# A minibinder against a DUF47 family protein

A phenylalanine on one of the target's helices stood out in this site, because all three helices of the starting binder reached it. The target was a DUF47 family protein from Nitrososphaerota, possibly a single domain of it, and the binder was 86 residues long. Every structure here was computed, and every verdict on binding came from a predicted score for the interface, not from a measurement.

Target sequence: MKKYIIGATDVKIITLGLSIYREALLETARRFLSGYNVSHELKEAIHREVQALEELLSKMSPDSEFVLTSPDKETRSILMSGCRVFSEVFELVKSRLSEKVEKLDSKEIDYLEKRLKDLLESPVLLEA

Starting binder: SSSIEEAIKEFLKSGSPKNVIPMFKEAVKIAEEEEEEEEEEEEEEEEEEDEDDDSVEEAVKAWAKAALRIVDRAEDAILDMIENPR

Predicted complex (target, then binder):
């Protein structure tokens, strides 16, 4: 049994990424699943993924550390998805708002990029 | 063009919800392009009509606008993280 502490900044990254992922799944379902030839399997998979996202989010607080105890493969996959979604949106922010981003404290941007890189490379989240 | 349509087809055929992320990125690009076109055509004209034969196009357009709104809110949250670290 292993315990891992996810720091507060990492929790913010993950929770924002998971929230965006959840919204993307729900909007996709609203637009495409009710009016298209969509397999029952995909509908079920989307609903299960949203349930898993919501359950995990309910346990996390963006203002505090989060303790992972012996996370299973599904939990690790969802956490990694949160990090990946955050990464994609962060690149969009830098691209869309480059002038505004340039005015921000570069040390805080560097720190955020470091935390994201460490999360994406984390043995805890990558353990298969 | 057809890149977003291909991503949607693959998402709809797959059993993996994670394929929504590539679709999401393409949707934002489409929504940004449409905003540029609306600026050139008078922005207060909006097409709200449903056409039976164009339901896929309408769904993609509406979804792309929703994706852009999601990104806008996420941008605010990310900028707040940078401006108000702990």

That phenylalanine was target F32. From it the site ran across the target's helical face, past L16, F86 and F90, to I109 and L112, with charged residues such as E23, E49 and R96 alongside. Each step mutated the binder and was compared with the parent sequence, meaning the best design up to that point.

## The edges of the interface

Step 1 combined S55E and L79I in the binder's third helix, where S55 had grazed target Y36 and L79 had rested against target K100. Predicted affinity held level. E55 found no stable partner, while I79 turned to target L104, apparently trading one peripheral contact for another. Neither mutation was kept.

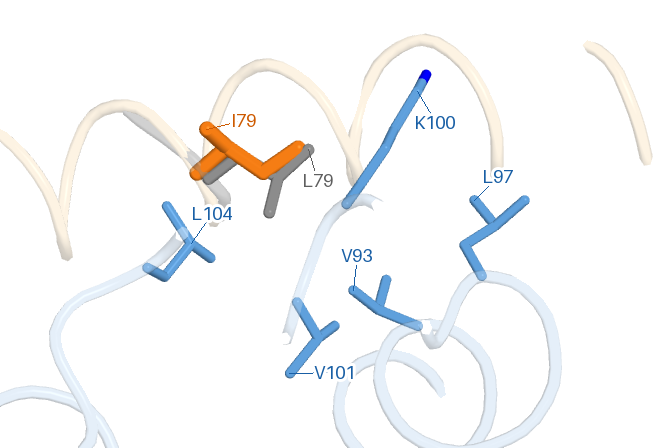
L79I near target K100 and L104, with the old side chain in gray, the new one in orange and target residues in blue. In every panel, a dashed line is a polar contact in that particular model; only those that persist from model to model count as bonds in the text.

Step 2 paired E75A with L79K. Binder E75 had lain against target V93 and L97 and formed a salt bridge with R96, and L79 had met target K100. The variant drew even in the prediction and was set aside. A75 retained only target V93, and K79 reached target V101. The lost bridge may have mattered little because binder E32 and D72 also paired with that arginine.

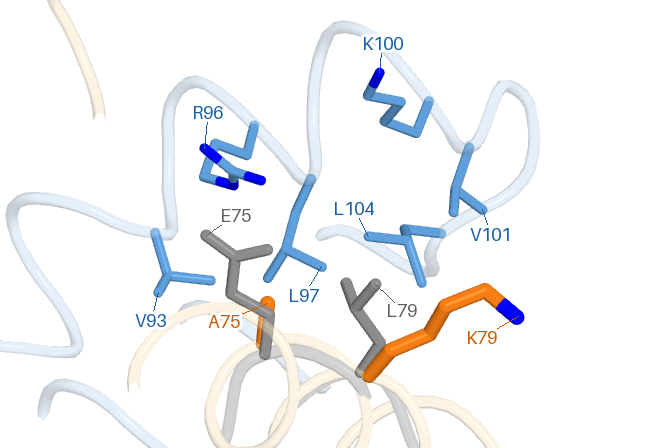
E75A and L79K beside target V93, R96, K100 and V101.

In step 3, L12R replaced a leucine that touched target V38, and L68V shortened one that only brushed target R96. The score did not separate this design from the parent sequence, which stayed. R12 lay against target Y36, and V68 had no lasting contact. Arginine's long aliphatic stem could plausibly stand in for leucine at such an edge.

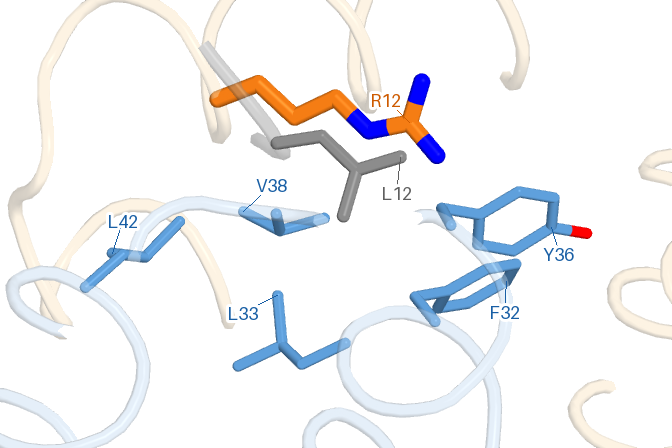
L12R near target F32, Y36 and V38.

Step 4 made the single mutation I82V, at a residue nestled against target L104, I109 and L112. Predicted binding was essentially unchanged, so isoleucine remained. Valine kept target L104 and I109 and met E108 in place of L112. A slightly smaller branched hydrocarbon evidently still suited this patch.

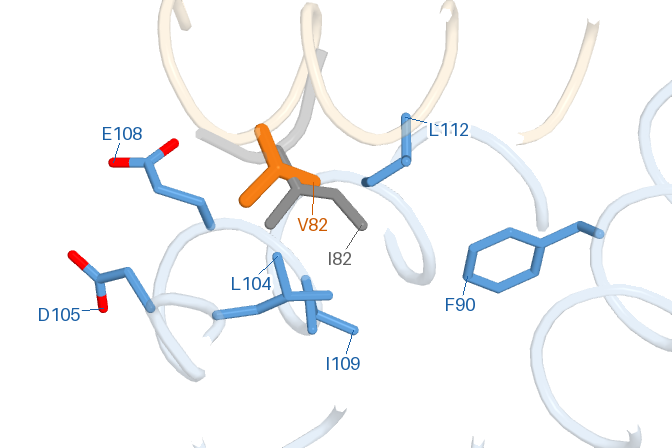
I82V among target L104, E108, I109 and L112.

## The first loop, the long helix and the tail

Step 5 introduced S16L and P17L where the binder's first loop entered its second helix. S16 had skimmed target L42, and P17 had sat against target A45, I46 and E49. The pair was predicted to diminish binding and was dropped. L16 had no consistent partner, L17 moved to target Y21 and V85, and binder F11 lost target L42 and I46. This end of the binder seemed to have shifted, though neither leucine could be blamed individually.

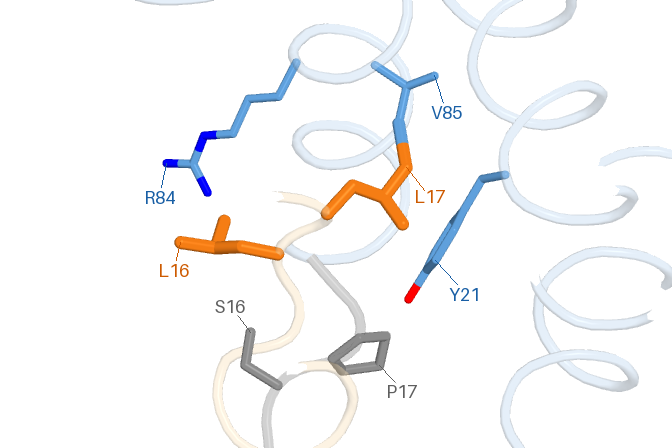
P17L and S16L with target Y21, R84 and V85, the old binder laid onto the new pose.

Step 6 tested I70L at a residue lying against target E23. The result was a tie by the score, and the mutation was not retained. Leucine met the same glutamate, suggesting that either isomer could cover the hydrocarbon part of that side chain.

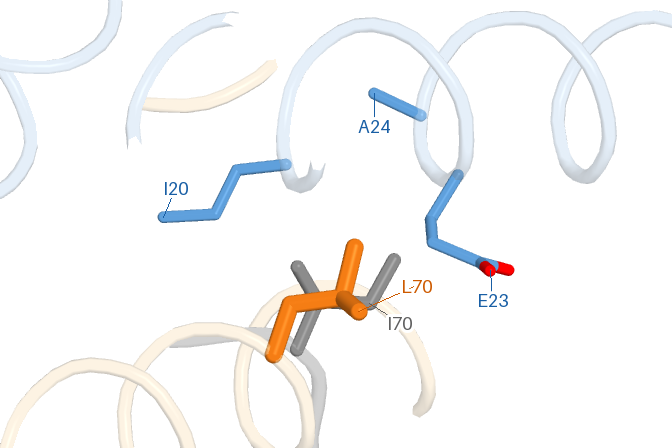
I70L beside target I20, E23 and A24.

In step 7, N84D placed an acid in the binder's tail, where the asparagine had made only glancing contact with target K12. Predicted affinity neither rose nor fell appreciably, and the parent sequence stood. The aspartate was just as loosely associated with the lysine, probably too far off for their opposite charges to help.

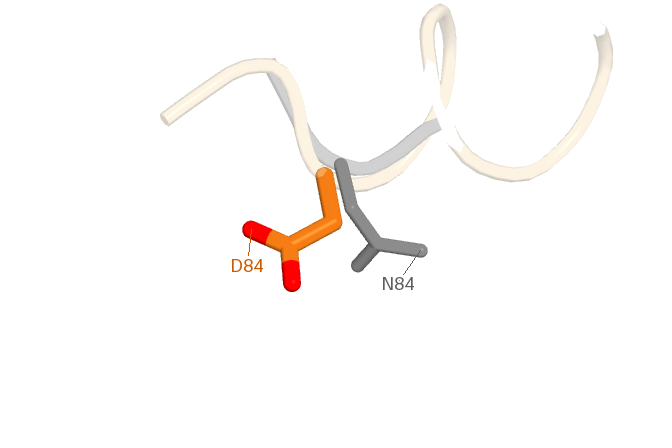
N84D, with no target residue close enough to be drawn.

Step 8 made P17Y, exchanging the proline that had touched target A45, I46 and E49. It came out level in the prediction and was not adopted. Tyrosine kept target A45 and E49 and added Y21, while binder K18 lost its hydrogen bonds to target Y21 and S77. Proline was therefore not essential in the model, and its removal alone was unlikely to explain step 5.

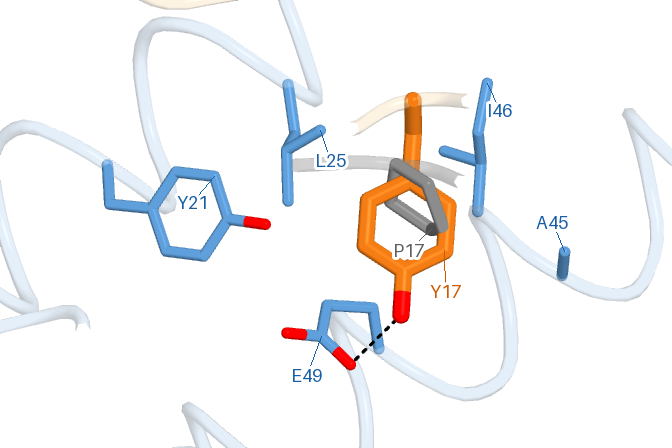
P17Y among target Y21, A45, I46 and E49.

Step 9 joined A66K to P85N. Binder A66 had faced target E27, and P85 had leaned on target E108. The prediction showed no real difference, so both were left behind. K66 lay along target E27 without forming a salt bridge, and N85 only grazed target T9. Binder I82 picked up target E108, perhaps offsetting the proline's departure.

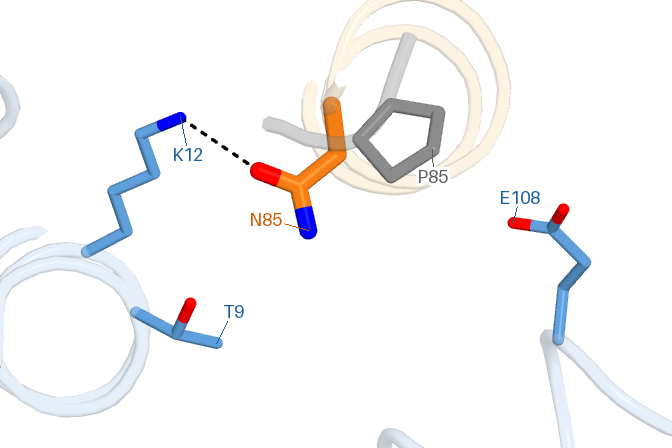
P85N near target T9, K12 and E108.

Step 10 brought in F24Q and E83Y, whose original side chains had touched target A24 and L104, respectively. This variant matched the parent sequence by the score and did not replace it. Both new residues made only faint contact with those same partners, which suggested that the original contacts had carried little weight.

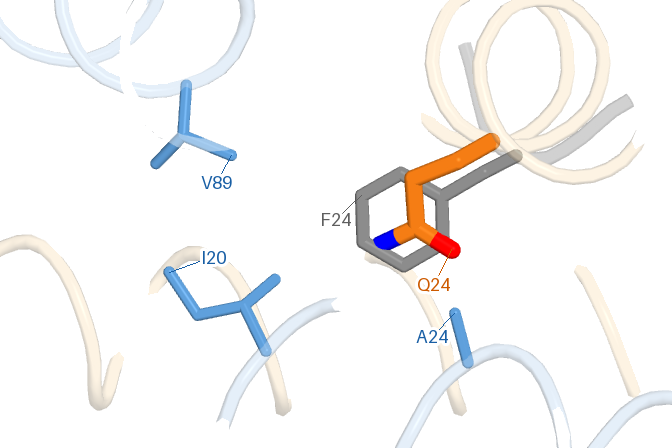
F24Q near target I20, A24 and V89.

## The first helix and the flank around target R96

Step 11 combined F11A and G15A. The binder's F11 ring had spanned target T28, L42 and I46, while G15 had lain just within reach of target L42 and A45. Predicted binding stayed about where it was, and neither alanine was kept. A11 had no reliable contact, and A15 remained marginal. Binder L12 gained target F32, which may have compensated, but the contacts did not fully explain why losing the ring cost so little.

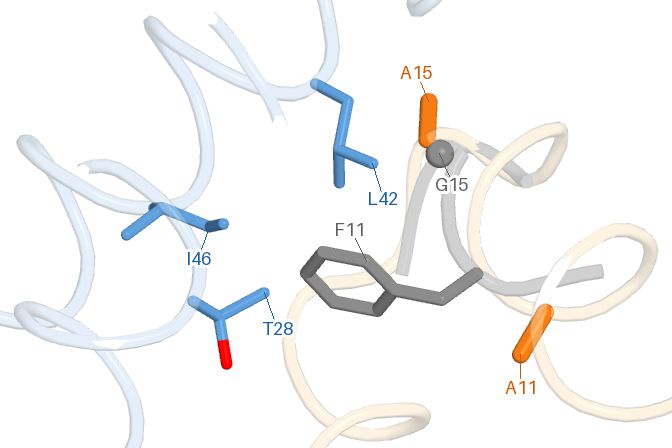
F11A and G15A near target T28, L42 and I46.

In step 12, E75Y replaced the glutamate that touched target V93 and L97 and paired with R96. Predicted affinity was flat, leaving the parent sequence in place. Tyrosine lay against the same residues, but its position no longer supplied a salt bridge, and binder E32 lost its own bridge to target R96. Aromatic contact may have roughly balanced the lost charge pairing.

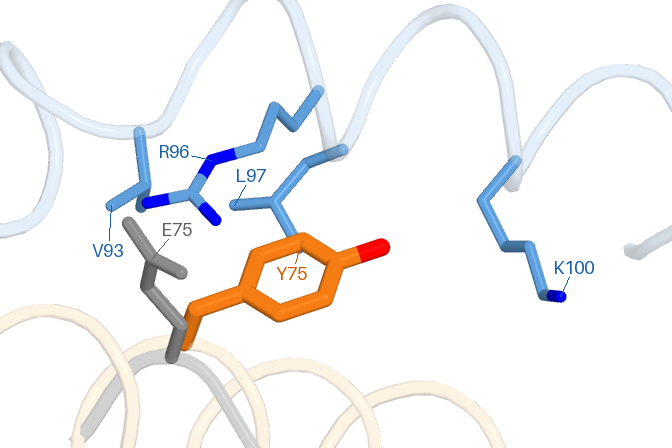
E75Y against target V93, R96 and L97.

Step 13 tried A66N with L79V, at the residues that had met target E27 and K100, respectively. The design finished neither ahead nor behind in the prediction and was not carried forward. N66 hydrogen-bonded to target E27, V79 touched target L104, and binder D76 formed a salt bridge with target K100. These polar bonds may have gained little because water competes well for exposed groups.

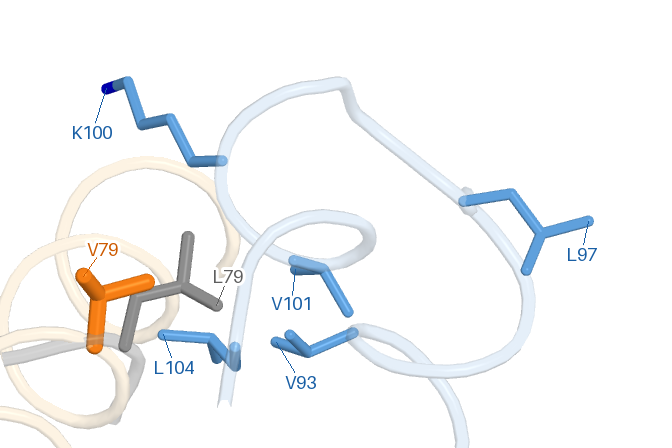
L79V near target L97, K100 and L104.

Step 14 installed two tryptophans, E32W and V71W. Both original residues had touched target R96, E32 through a salt bridge. By the score the result was equivalent to the parent sequence, which was retained. W32 covered target L92 and R96, and W71 reached target E88, V89 and L92. Meanwhile binder A62 and W63 lost target R31, so the added bulk may have bought contact on one flank at the other's expense.

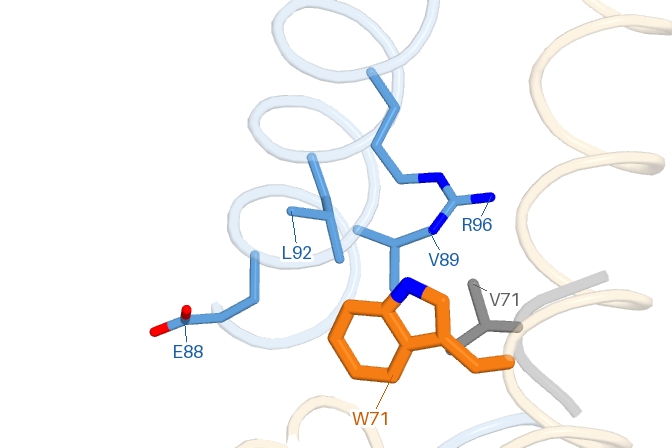
V71W beside target E88, V89, L92 and R96.

## The hydrophobic patches and their borders

Step 15 combined I78L and I82T. Binder I78 had fitted against target L16, F86 and F90, and I82 against target L104, I109 and L112. Predicted affinity fell sharply, and the pair was discarded. L78 kept target F90 and gained V93 but left L16 and F86, while T82 touched only target E108 and I109. Since valine had been tolerated at 82, reduced size there was an unlikely sole cause. The threonine's hydroxyl in a nonpolar patch, the altered branching at 78, or both could have been responsible.

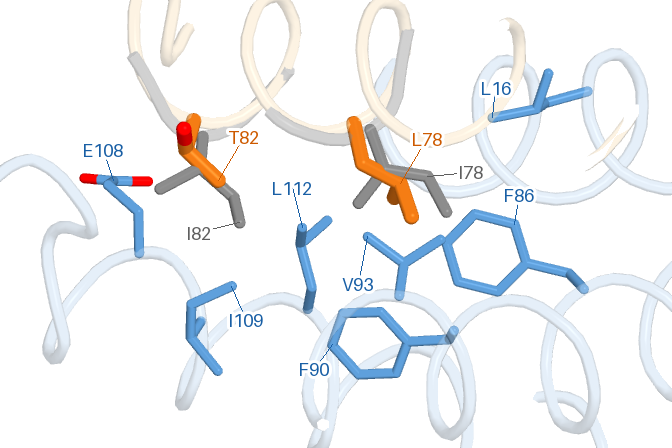
I78L and I82T among target L16, F86, F90, I109 and L112.

Step 16 made W63I. The tryptophan had lain across target E27, R31 and F32 and hydrogen-bonded to T28. The prediction registered no clear change, and the mutation was not taken up. Isoleucine held only target F32, hinting that nonpolar contact there sufficed and that the indole's hydrogen bond was dispensable.

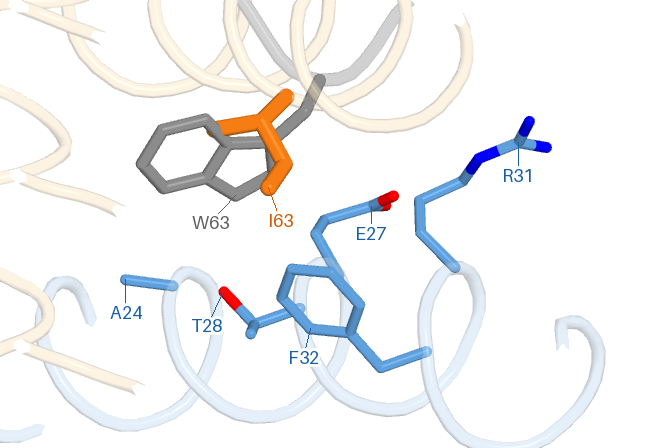
W63I near target E27, T28, R31 and F32.

In step 17, E75D shortened the acid that bridged to target R96 and touched V93 and L97. The two designs were on a par by the score, so glutamate stayed. Aspartate preserved the bridge and the contact with target L97. With alanine and tyrosine also tolerated, position 75 appeared undemanding about both length and charge.

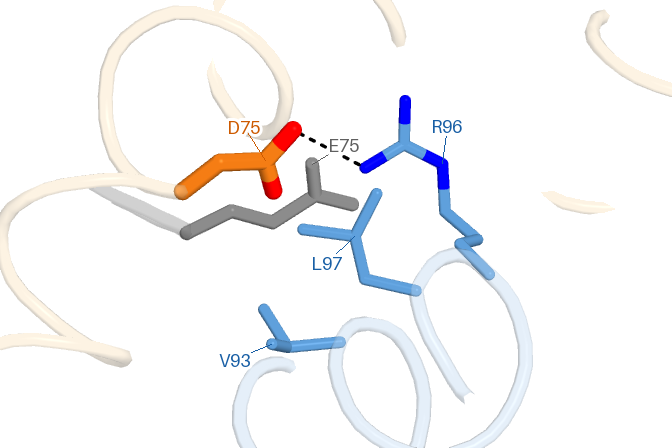
E75D beside target V93, R96 and L97.

Step 18 tested S16T at the loop serine that had skimmed target L42. The mutation was predicted to boost binding, and this design became the parent sequence. Threonine itself still only grazed target L42, but binder L12 gained contact with target F32 and a backbone-to-backbone hydrogen bond with target S39. Binder F11 lost target I46, and binder V20 lost target Y21. The benefit was probably indirect, perhaps because the branched side chain restricted the loop and adjusted how the first helix sat.

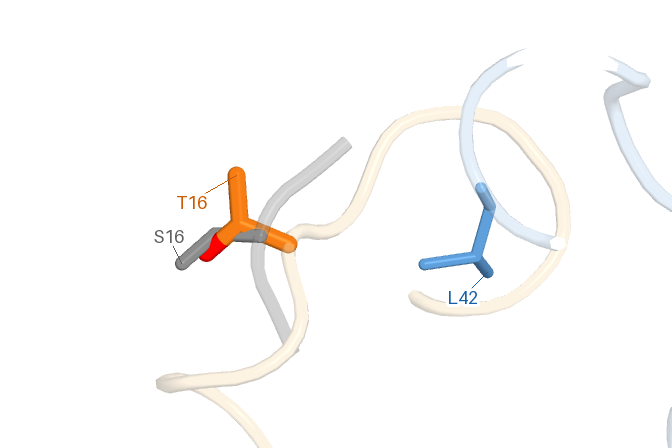
S16T next to target L42.

Step 19 added K25I and W63F to the S16T design. Binder K25 had lain against target E88 and formed a salt bridge with it, while W63 had covered target E27, R31 and F32 and hydrogen-bonded to T28. The variant came out ahead in the prediction, and both mutations were kept. I25 still touched target E88 without the bridge, and F63 met target E27, T28, R31 and F32 without the hydrogen bond. The backbone bond from binder L12 to target S39 disappeared. Nonpolar contact may have served better than polar groups that had to shed water, but neither mutation was tested alone, so the gain belonged to the pair.

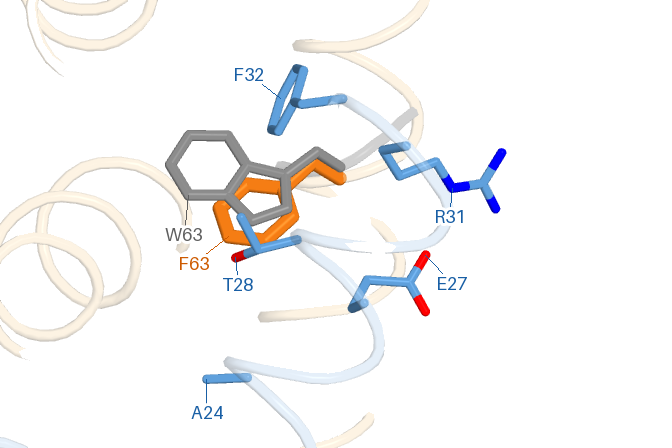
W63F against target E27, T28, R31 and F32.

## The resulting complex

The best design overall carried S16T, K25I and W63F. It was far superior to the starting binder by the score, and its interface was predicted with confidence.

Final binder: SSSIEEAIKEFLKSGTPKNVIPMFIEAVKIAEEEEEEEEEEEEEEEEEEDEDDDSVEEAVKAFAKAALRIVDRAEDAILDMIENPR

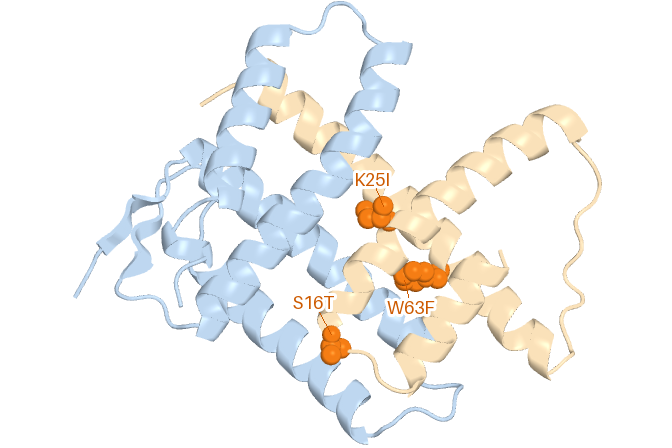
The whole final complex, with the target in pale blue, the binder in pale orange and the side chains that differ from the start as orange spheres.

## What this target wants

The predictions favored nonpolar coverage at both ends of the site. At one end, binder I8, L12, A59, V60 and F63 gathered around target F32. At the other, binder I78 met target L16, F86, F90 and V93, M81 also met target F86, and I82 met target I109 and L112. Between them, binder V20, I21 and A74 supplied further hydrophobic contact, although those positions were never varied.

The safest choices in the predictions were isoleucine at binder position 78 and isoleucine or valine at 82. Threonine was preferred to serine at 16, and isoleucine at 25 together with phenylalanine at 63 was preferred to the original lysine and tryptophan. The combinations to avoid were I78L with I82T, which brought the largest predicted loss, and leucines at both 16 and 17.

The final model retained salt bridges from binder K18 to target E49, from binder R73 to target E23, and from binder E32, D72 and E75 to target R96. Yet binder positions 66, 75 and 79 accepted varied side chains, and neither extra polar bonds nor extra aromatic bulk along the flanks raised predicted affinity. The predictions favored well-fitted hydrocarbon side chains on the hydrophobic patches and a small, branched, polar residue in the first loop, with considerable freedom around the edges.